# Sequential substitutions in an antibody Fv against a stress responsive alpha/beta barrel protein

The target was the stress responsive alpha/beta barrel protein from Actinomycetes, possibly a single domain of it.

Target sequence: MTTVSLTTRNLTGTEAAEVTARDYRPGLVRHVVLFRFREGVDQAAQEQAEARFRALADAPRHDGAPYVVSIVAGPQTSPEDTDHVVDLGFIVTFASEGDRNYYVGQPVVTDPAYFCAAHDAYKAFVGPLLDDVIVFDLIDPADR

Starting Fv, heavy chain (HC) and light chain (LC), each numbered sequentially: VH: QVQLVESGGGVVQPGGSLRLSCAASGFTFRSHDMHWVRQVPGKGLEWVAIILNYRNFKYYADSVQGRFTISRDNSKKTLFLRMNSLRAEDTAVYYCAKDRNWWRSLDYWGQGTLVTVSS VL: DIQMTQSPSTLSASVGDRVTITCRASQGISWYLAWYQQKPGKAPKLLIYKAILLQSGVPSRFSGSGSGTEFTLTITSLQPEDFATYYCQQYRILITFGQGTKVEIK

This is the structural model for those sequences.
């Protein structure tokens, strides 16, 4: 049963803690992120964007605890023609929707006490380098 | 082509209630966070509320919290704003707007519907 | 709440002029800023997002710059259709709009 009010008021601190708790809706979540860099972003900046993303695998919660299961990453290598041009891809694995919500932060929760500072800083760094981002989260029933 | 069409505006007495609708087309409605933004005629823009695609989580401006309810029906591709305990200062044109999600900018807006609260 | 303050409130200009509008945030908002154009009786139209990126279909005479707390919208050669009101918007924490800058014919 959800404890979050979905009617006329904003999320409380207690509700924010609940929806970002590591035991909130447990089970593997695959968070897929695809980047397209702006024209003119040099290779060094692209390499730093990838390296700093990979480093988020070690990002702690505010209490110092690890919570990211894994990050895999790499450039686009598909020979298939698609409508979306992307340069670099990441798959981030979490053990729960709560861990994923803690990572994502806004707009799920807006109070910095309840989201990942490392990922928030990363978004501020990488945002100006990108002209498109595709995010796709999935939960495989086989992982439940 | 993205389209957003608001309806349900009108004249209502103070303390009254009104429900606004926004019909959406031209994009995958269920995949986007959606907003209401209002504008008093001749004045600036004021954000009112957001509803997330994730579990319909909601946030409201302080001025409307407790009185307004944002909701959505993904099967009908429709956004709603139910307004209760209306006040004179709620008089405005109400716009629905589509969120880009990651970037939190409002890339498409409806034409607006006028709500007038007067005795 | 993060307050957004635009200047000037009103600006008189001629076709062909270079126009600069500024927006200041009450606290750091990184690059989480958008600019909108609104003509009388019409809905706002997104011009710039991520402080510097041009929305699809917006003429290249529009540009955005800045980060942190200070941001600028520039129109390099004002056209007749550019006489409108311009709003900045932060999205670092929810959403707040600036009060608007009206660009009028001189």
């Amino acid at each position: 049963m959800t404890t979050v009010s979905l009617t006329t008021r904003n999320l409380t601190g207690t509700e924010a803690a609940e929806v970002t708790a590591r035991d909130y809706r447990p089970g593997l979540v695959r968070h897929v992120v695809l980047f397209r860099f702006r024209e003119g972003v040099d290779q060094a900046a692209q390499e730093q964007a990838e390296a700093r993303f990979r480093a988020l695998a070690d990002a702690p919660r505010h209490d110092g605890a690890p919570y990211v299961v894994s990050i895999v990453a790499g450039p686009q290598t598909s020979p298939e023609d698609t409508d979306h041009v992307v340069d670099l891809g990441f798959i981030v694995t979490f053990a729960s929707e709560g861990d994923r919500n803690y990572y994502v932060g806004q707009p799920v929760v807006t109070d910095p006490a309840y989201f990942c500072a490392a990922h928030d800083a990363y978004k501020a760094f990488v945002g100006p380098l990108l002209d498109d981002v595709i995010v796709f989260d999935l939960i495989d029933p086989a992982d439940r | 082509q993205v389209q957003l069409v608001e309806s349900g505006g009108g004249v209502v007495q103070p303390g009254g209630s009104l429900r606004l609708s926004c019909a959406a087309s031209g994009f995958t409605f269920r995949s986007h966070d959606m907003h209401w933004v209002r504008q008093v005629p001749g004045k600036g823009l004021e954000w009112v509320a957001i509803i997330l695609n994730y579990r319909n989580f909601k946030y409201y401006a302080d001025s409307v919290q407790g009185r307004f309810t944002i909701s959505r029906d993904n099967s009908k591709k429709t956004l709603f704003l139910r307004m209760n305990s209306l006040r004179a200062e709620d008089t405005a044109v109400y716009y629905c707007a589509k969120d880009r999600n990651w970037w939190r900018s409002l890339d498409y807006w409806g034409q607006g519907t006028l709500v007038t609260v007067s005795s | 709440d993060i307050q957004m303050t635009q200047s000037p409130s009103t600006l008189s200009a001629s076709v062909g002029d270079r126009v600069t509008i500024t927006c200041r945030a009450s606290q750091g908002i990184s690059w989480y800023l958008a600019w909108y154009q609104q003509k009388p009786g019409k809905a706002p139209k997104l011009l710039i997002y991520k402080a510097i990126l041009l929305q699809s279909g917006v003429p290249s005479r529009f540009s955005g710059s800045g980060s942190g707390t200070e941001f600028t919208l520039t129109i390099t050669s004002l056209q007749p259709e550019d006489f409108a009101t311009y709003y900045c918007q932060q999205y670092r924490i929810l959403i707040t709009f600036g009060q608007g800058t009206k660009v009028e014919i001189k």

All structures and binding outcomes described here were computed; none was measured. At each step, the parent sequence was the best design so far.

## Step 1: LC R92L

The LC R92L variant's affinity for the target was estimated to be much lower than that of the parent sequence, which was retained. R92, in CDR-L3, formed a salt bridge with target D120, and its backbone hydrogen-bonded to target Q106. The variant could not be placed reliably, so its replacement contacts are unknown. Leucine has no charge to pair with D120, which probably contributed to the predicted loss.

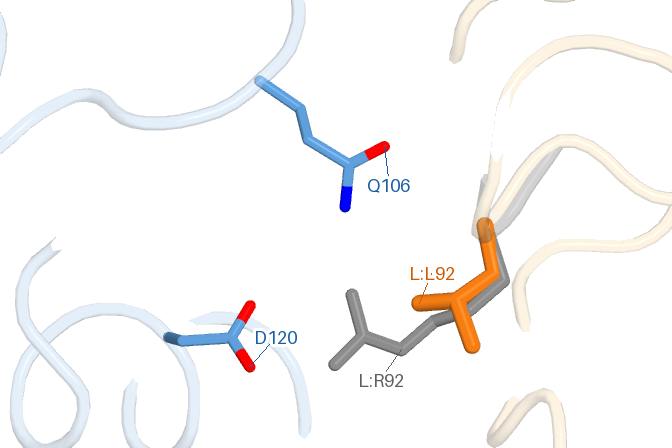
LC R92L, with the old side chain in gray, the new one in orange and target residues Q106 and D120 in blue, the variant being laid onto the parent pose. Throughout, dashed lines are the polar contacts of just the one model drawn; some don't hold up in repeat predictions, and the text doesn't count them.

## Step 2: HC Y59V

Taken on its own, HC Y59V appeared to disfavor binding strongly in the predictions, and Y59 was kept. This CDR-H2 tyrosine packed against target N10, L11 and T110, while its side chain hydrogen-bonded to the backbone of V108. No dependable position was found for the valine variant. Valine is smaller and has no hydroxyl, so it likely could not replace both the packing and the hydrogen bond.

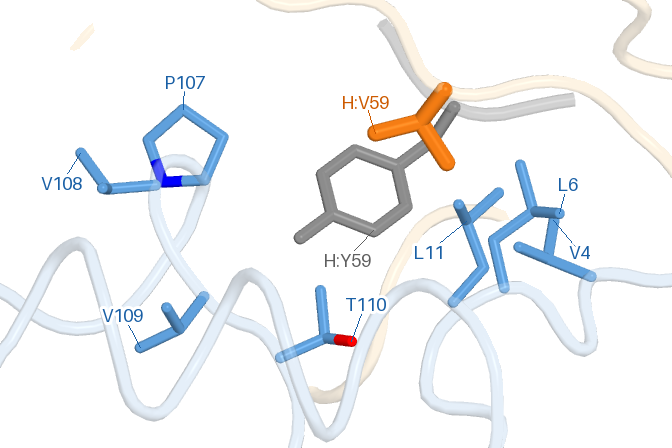
HC Y59V in close-up, with target residues V4, L6, L11, P107, V108, V109 and T110.

## Step 3: LC L53T

With LC L53T, the binder was expected to bind more tightly, and the substitution was carried forward. L53, in CDR-L2, had packed on target R38 and D131; T53 made no lasting contact of its own. Elsewhere, HC K58 gained a hydrogen bond to the backbone of S5, whereas LC W31 lost packing on K123 and LC K50 lost its contacts with G127. These changes do not clearly explain the gain. One possibility is that a small polar residue was better suited than leucine to a charged neighborhood.

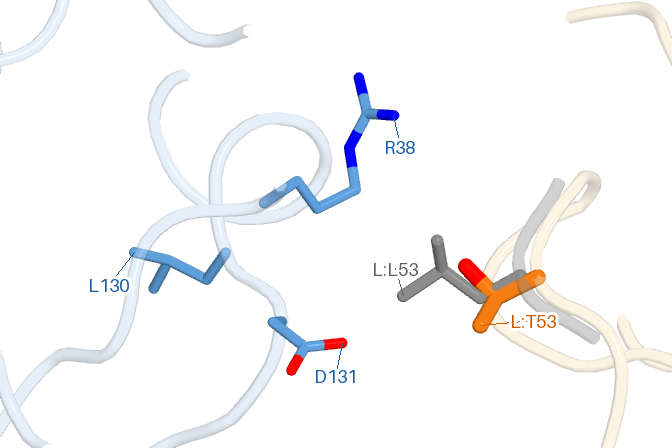
LC L53T in close-up, with target residues R38, L130 and D131.

## Step 4: HC Y54Q

Computationally, the binder carrying HC Y54Q bound far less favorably than the parent sequence, so Y54 stayed. In CDR-H2, Y54 hydrogen-bonded to target E97 and N101 and packed on N101 and V108. The model gave no trustworthy placement for the glutamine variant. Glutamine is polar but lacks an aromatic ring, so lost ring packing is a plausible reason for the predicted drop.

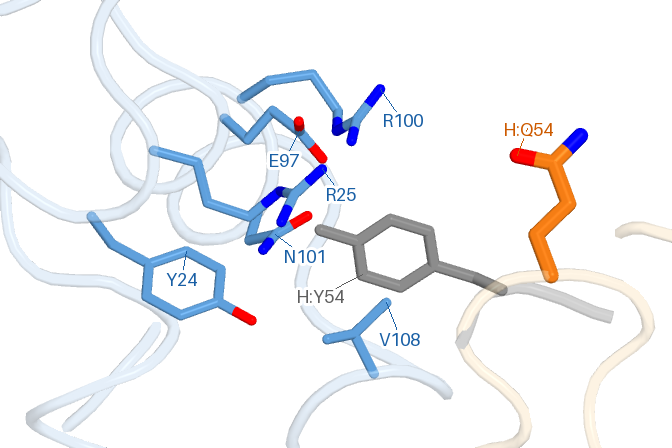
HC Y54Q laid onto the parent pose, with target residues Y24, R25, E97, R100, N101 and V108.

## Step 5: HC Y59L

The HC Y59L variant's affinity for the target was estimated to be much lower than that of the parent sequence, and it was not adopted. Y59 packed on target N10, L11, V108 and T110 and hydrogen-bonded to the V108 backbone. L59 packed on P107 instead. HC Y54 also lost packing on V108, and the hydrogen bonds from HC K58 to S5 and from LC W31 to K123 disappeared. Leucine is hydrophobic but not aromatic and cannot hydrogen-bond through its side chain, which may explain why it was a poor substitute.

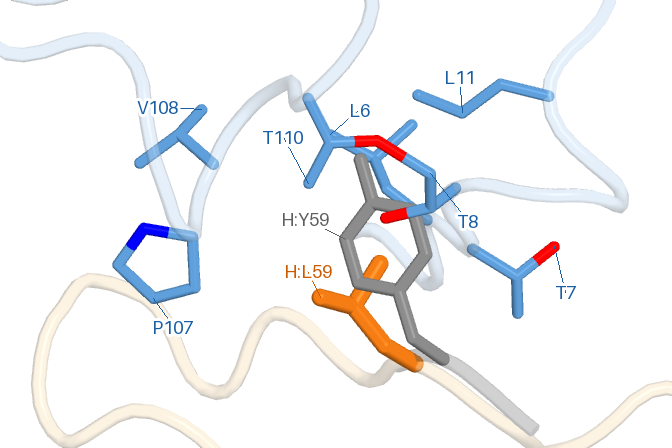
HC Y59L in close-up, with target residues L6, T7, T8, L11, P107, V108 and T110.

## Step 6: HC K58T

Taken on its own, HC K58T appeared to be binding-neutral by prediction, and the parent sequence was unchanged. K58, in CDR-H2, had packed on target S5 and hydrogen-bonded to its backbone. T58 packed on T7 and hydrogen-bonded to the backbones of L6 and R9, with a further backbone-to-backbone hydrogen bond to L6. HC F57 gained packing on L6, but HC Q65 lost packing on N10 and HC G66 lost its backbone hydrogen bond with T8. Gains and losses probably offset one another.

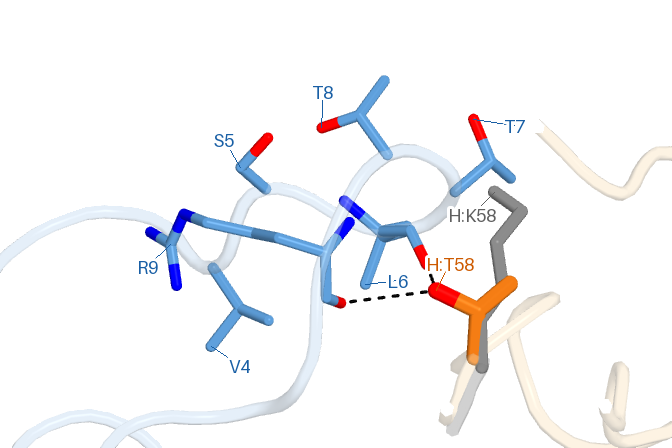
HC K58T in close-up, with target residues V4, S5, L6, T7, T8 and R9.

## Step 7: HC N56Y + F57Y

With HC N56Y + F57Y, the binder was expected to bind less tightly, and neither substitution was kept. Both positions lie in CDR-H2. N56 had only a slight contact with target S5, and Y56 settled into none. F57 had packed on V4, V19 and V108; Y57 kept V19 and V108, lost V4 and hydrogen-bonded to Y24. The added hydroxyl may have suited this largely hydrophobic pocket poorly, but the paired test cannot assign the loss to either residue.

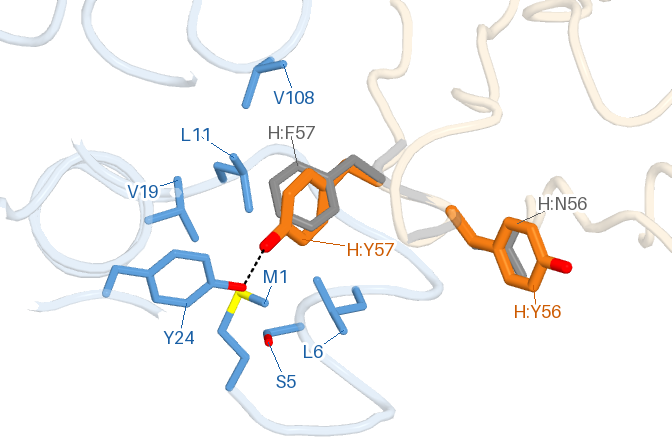
HC N56Y + F57Y in close-up, with target residues M1, S5, L6, L11, V19, Y24 and V108.

## Step 8: HC N53K + K58R

Computationally, the binder carrying HC N53K + K58R bound far less favorably than the parent sequence, which was retained. Neither N53 nor K53 held a stable contact with the target. K58's interactions with target S5 gave way to a backbone-to-backbone hydrogen bond between R58 and T7. HC Q65 gained a hydrogen bond to N10, but HC Y54 lost its hydrogen bonds to E97 and N101 and its packing on N101. That disruption at Y54 likely mattered, although the responsible substitution cannot be identified.

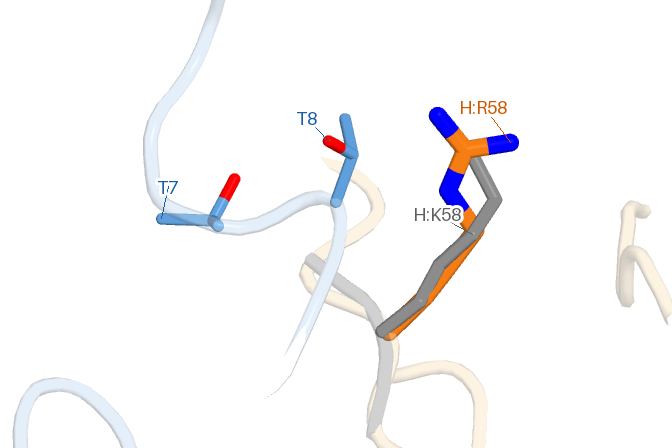
HC K58R in close-up, with target residues T7 and T8, the parent binder being laid onto the variant's pose.

## Step 9: HC R55Q + Y59N

The HC R55Q + Y59N variant's affinity for the target was estimated to be much lower than that of the parent sequence, and the pair was set aside. R55 had hydrogen-bonded to target Y24 and packed on R25 despite their like charges; Q55 kept only the Y24 hydrogen bond. N59 retained packing on N10 but lost Y59's other contacts, including the hydrogen bond to the V108 backbone. The smaller, non-aromatic asparagine probably filled less of the site, though the contribution of R55Q remains unresolved.

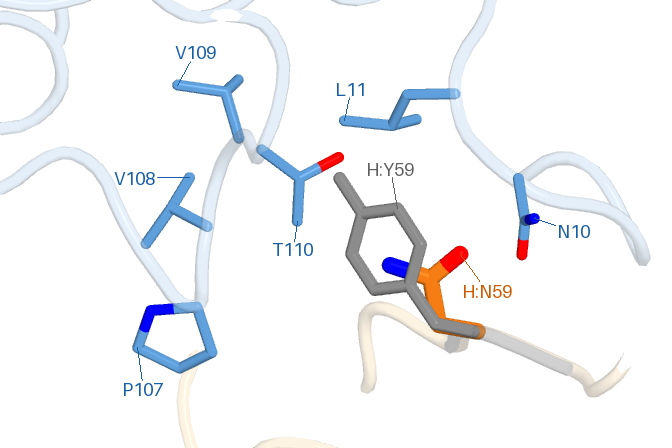
HC Y59N in close-up, with target residues N10, L11, P107, V108, V109 and T110.

## Step 10: HC Y54R

Taken on its own, HC Y54R appeared to disfavor binding strongly in the predictions, and Y54 was again retained. The tyrosine hydrogen-bonded to target E97 and N101 and packed on N101 and V108. The arginine variant yielded no pose firm enough to interpret. Arginine's positive charge could in principle attract E97, but this apparently did not make up for the missing aromatic ring.

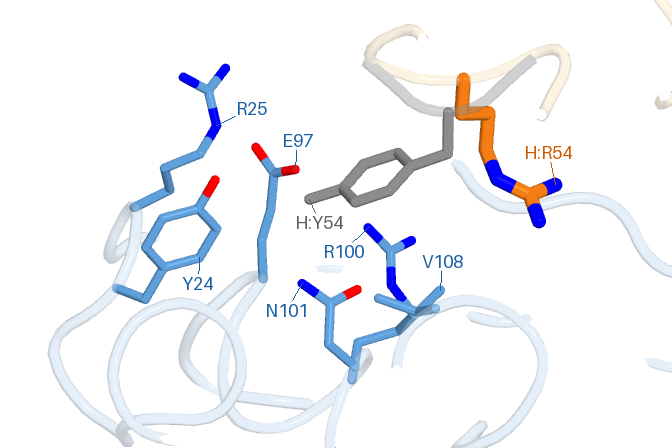
HC Y54R laid onto the parent pose, with target residues Y24, R25, E97, R100, N101 and V108.

## Step 11: LC K50L

With LC K50L, the binder was expected to bind about as tightly as before, and K50 was left in place. This CDR-L2 lysine hydrogen-bonded to the backbone of target L130; L50 packed on G127 instead. HC Y60 gained packing on T7, while HC K58 and LC W31 lost hydrogen bonds to the backbones of S5 and K123, and HC W103 lost packing on D132. Hydrophobic packing may have compensated for the lost polar contact at position 50.

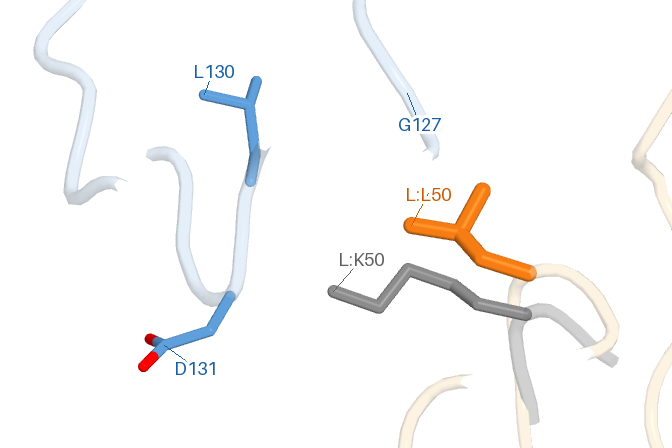
LC K50L in close-up, with target residues G127, L130 and D131.

## Step 12: HC K58T + LC I52D

Computationally, the binder carrying HC K58T + LC I52D bound favorably compared with the parent sequence, and both substitutions were carried forward. T58 replaced K58's contacts with target S5 by light contacts with L6, T7, R9, N10 and L11. In CDR-L2, I52 had only brushed R38, whereas D52 formed a salt bridge with it. LC W31 lost its hydrogen bond to the K123 backbone. Because K58T alone had been predicted neutral in this same parent, the new charge pairing is a likely source of the gain, but I52D was not tested alone.

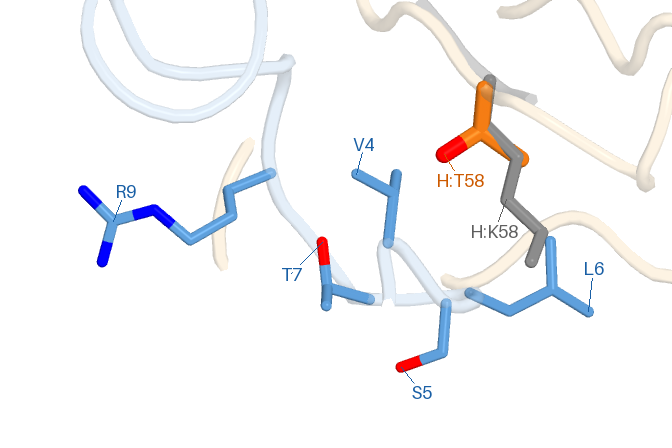
HC K58T in close-up, with target residues V4, S5, L6, T7 and R9.

## Step 13: LC I93N

The LC I93N variant's affinity for the target was estimated to be close to that of the parent sequence, and I93 was kept. In CDR-L3, I93 had touched target Q106 only lightly; N93 packed on it. The backbone of neighboring LC L94 also gained a hydrogen bond to Q106. These modest additions did not translate into a predicted benefit, and the contacts do not show why.

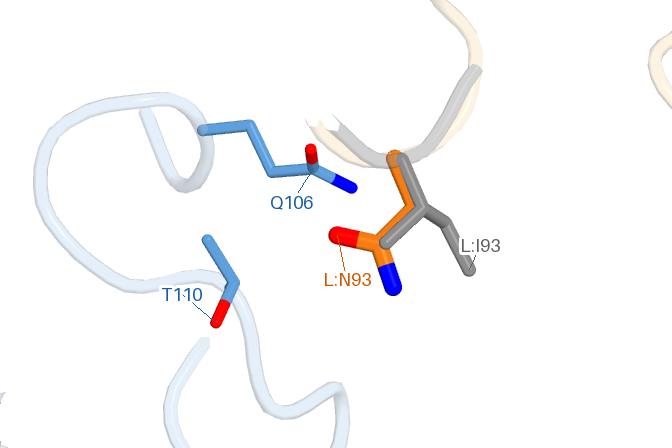
LC I93N in close-up, with target residues Q106 and T110.

## Step 14: HC Y59E + LC K50Y

Taken together, HC Y59E + LC K50Y appeared to disfavor binding strongly in the predictions, and neither was adopted. Y59 had packed on target N10, L11, V108 and T110 and hydrogen-bonded to the V108 backbone. K50 had hydrogen-bonded to the L130 backbone while lying near the like-charged R38. Neither replacement could be positioned with confidence. Glutamate lacks tyrosine's aromatic ring, a plausible liability at position 59, but the effects of the two substitutions cannot be separated.

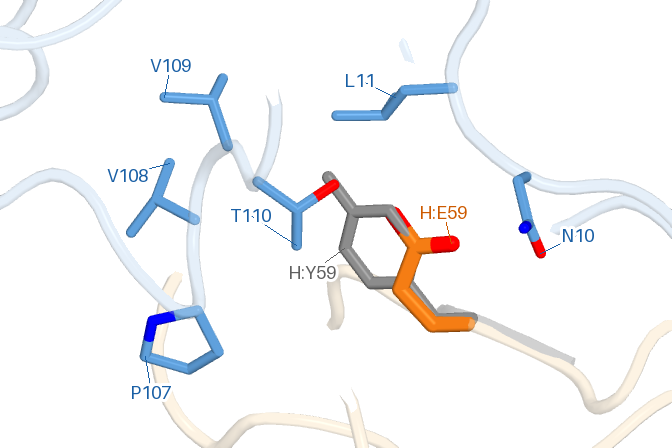
HC Y59E laid onto the parent pose, with target residues N10, L11, P107, V108, V109 and T110.

## Step 15: HC D33Y + F57S

With HC D33Y + F57S, the binder was expected to bind much less tightly, and the parent sequence stood. In CDR-H1, D33 had grazed target P107, and Y33 packed on it. In CDR-H2, F57 had packed on V19 and V108, but S57 made only a faint contact with L6. Replacing a large hydrophobic side chain with a small polar one probably cost packing, although D33Y may also have contributed.

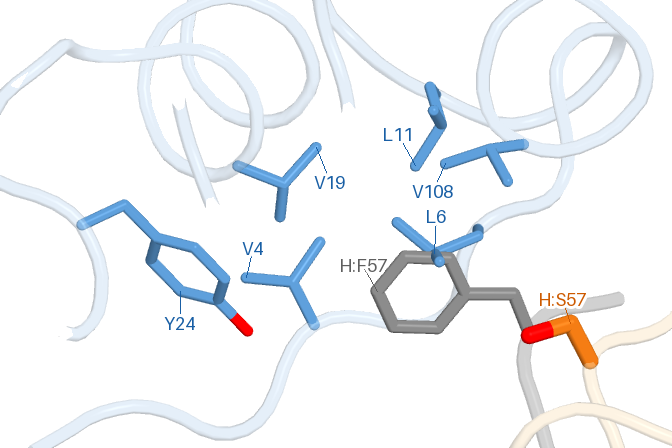
HC F57S in close-up, with target residues V4, L6, L11, V19, Y24 and V108.

## Step 16: HC Y54G + T58V

Computationally, the binder carrying HC Y54G + T58V bound far less favorably than the parent sequence, and both residues were restored. G54 kept none of Y54's contacts with target E97, N101 and V108. V58 packed on T7. HC L52 lost packing on V108, and HC R55 lost its hydrogen bond to Y24; new contacts from HC Y59 to P107 and HC W102 to V135 did not offset the predicted loss. Glycine's lack of a side chain is a likely factor, but T58V was not isolated.

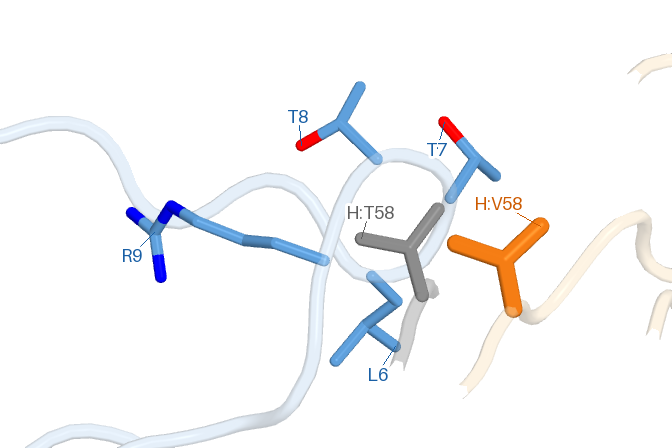
HC T58V in close-up, with target residues L6, T7, T8 and R9.

## Step 17: HC Y54N + LC D52Y

The HC Y54N + LC D52Y variant's affinity for the target was estimated to be much lower than that of the parent sequence, so neither change was accepted. N54 lost Y54's contacts with target E97, N101 and V108, and Y52 lost D52's salt bridge with R38. HC L52 and HC R55 also lost contacts with V108 and Y24. New hydrogen bonds from HC T58 to T8 and LC L94 to Q106 did not compensate. Losing the aromatic ring at 54 and the negative charge at 52 could both have contributed.

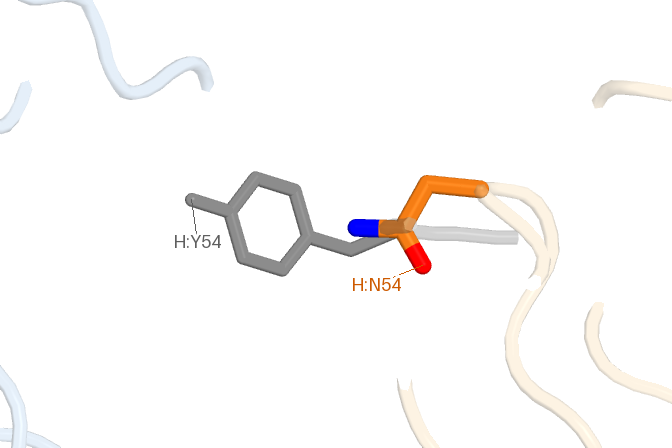
HC Y54N in close-up, the parent binder being laid onto the variant's pose, with no target residue close enough to be drawn.

## Final design

The best design combined HC K58T with LC I52D + L53T. Its predicted binding was much stronger than that of the starting Fv.

Final Fv, heavy and light chains: VH: QVQLVESGGGVVQPGGSLRLSCAASGFTFRSHDMHWVRQVPGKGLEWVAIILNYRNFTYYADSVQGRFTISRDNSKKTLFLRMNSLRAEDTAVYYCAKDRNWWRSLDYWGQGTLVTVSS VL: DIQMTQSPSTLSASVGDRVTITCRASQGISWYLAWYQQKPGKAPKLLIYKADTLQSGVPSRFSGSGSGTEFTLTITSLQPEDFATYYCQQYRILITFGQGTKVEIK

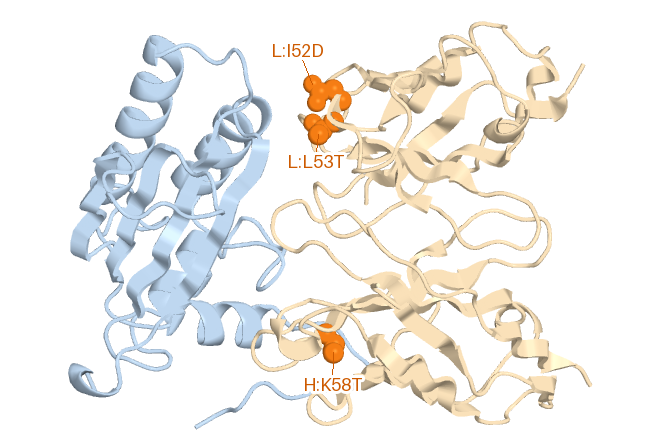
The whole final complex, with the target in pale blue, the binder in pale orange and the side chains that differ from the start as orange spheres.

## What this target wants from a binder

The predictions favor keeping tyrosine at HC 54 and HC 59. At 54 it reached target E97, N101 and V108, and glutamine, arginine, glycine and asparagine all fared much worse, the last two in paired tests. At 59 it met N10, L11, V108 and T110, and valine, leucine, asparagine and glutamate all fared much worse, again the last two in pairs. Polarity, charge or hydrophobicity without the aromatic ring was not enough at either position.

HC 57 appears to want a large hydrophobic side chain against V19 and V108. Phenylalanine is favored over tyrosine and serine, with the caution that both alternatives were tested alongside other changes. At LC 92, a positively charged arginine facing D120 is favored, and leucine is best avoided.

The CDR-L2 edge rewards polarity. Threonine was favored over leucine at LC 53, and aspartate at LC 52 offers a negative charge to R38, though its benefit was inferred from a combination. HC 58, LC 50 and LC 93 appear more tolerant: threonine, leucine and asparagine, respectively, were each predicted neutral when tested alone. That tolerance should not be extended to every residue at these positions.

HC L52, HC W102, HC W103 and LC W31 also line the modelled interface, but they were never varied, so their preferences remain open. Overall, the predictions favor preserving the aromatic CDR-H2 core and the charge pairing at D120, and seeking improvement at the light-chain edge near R38.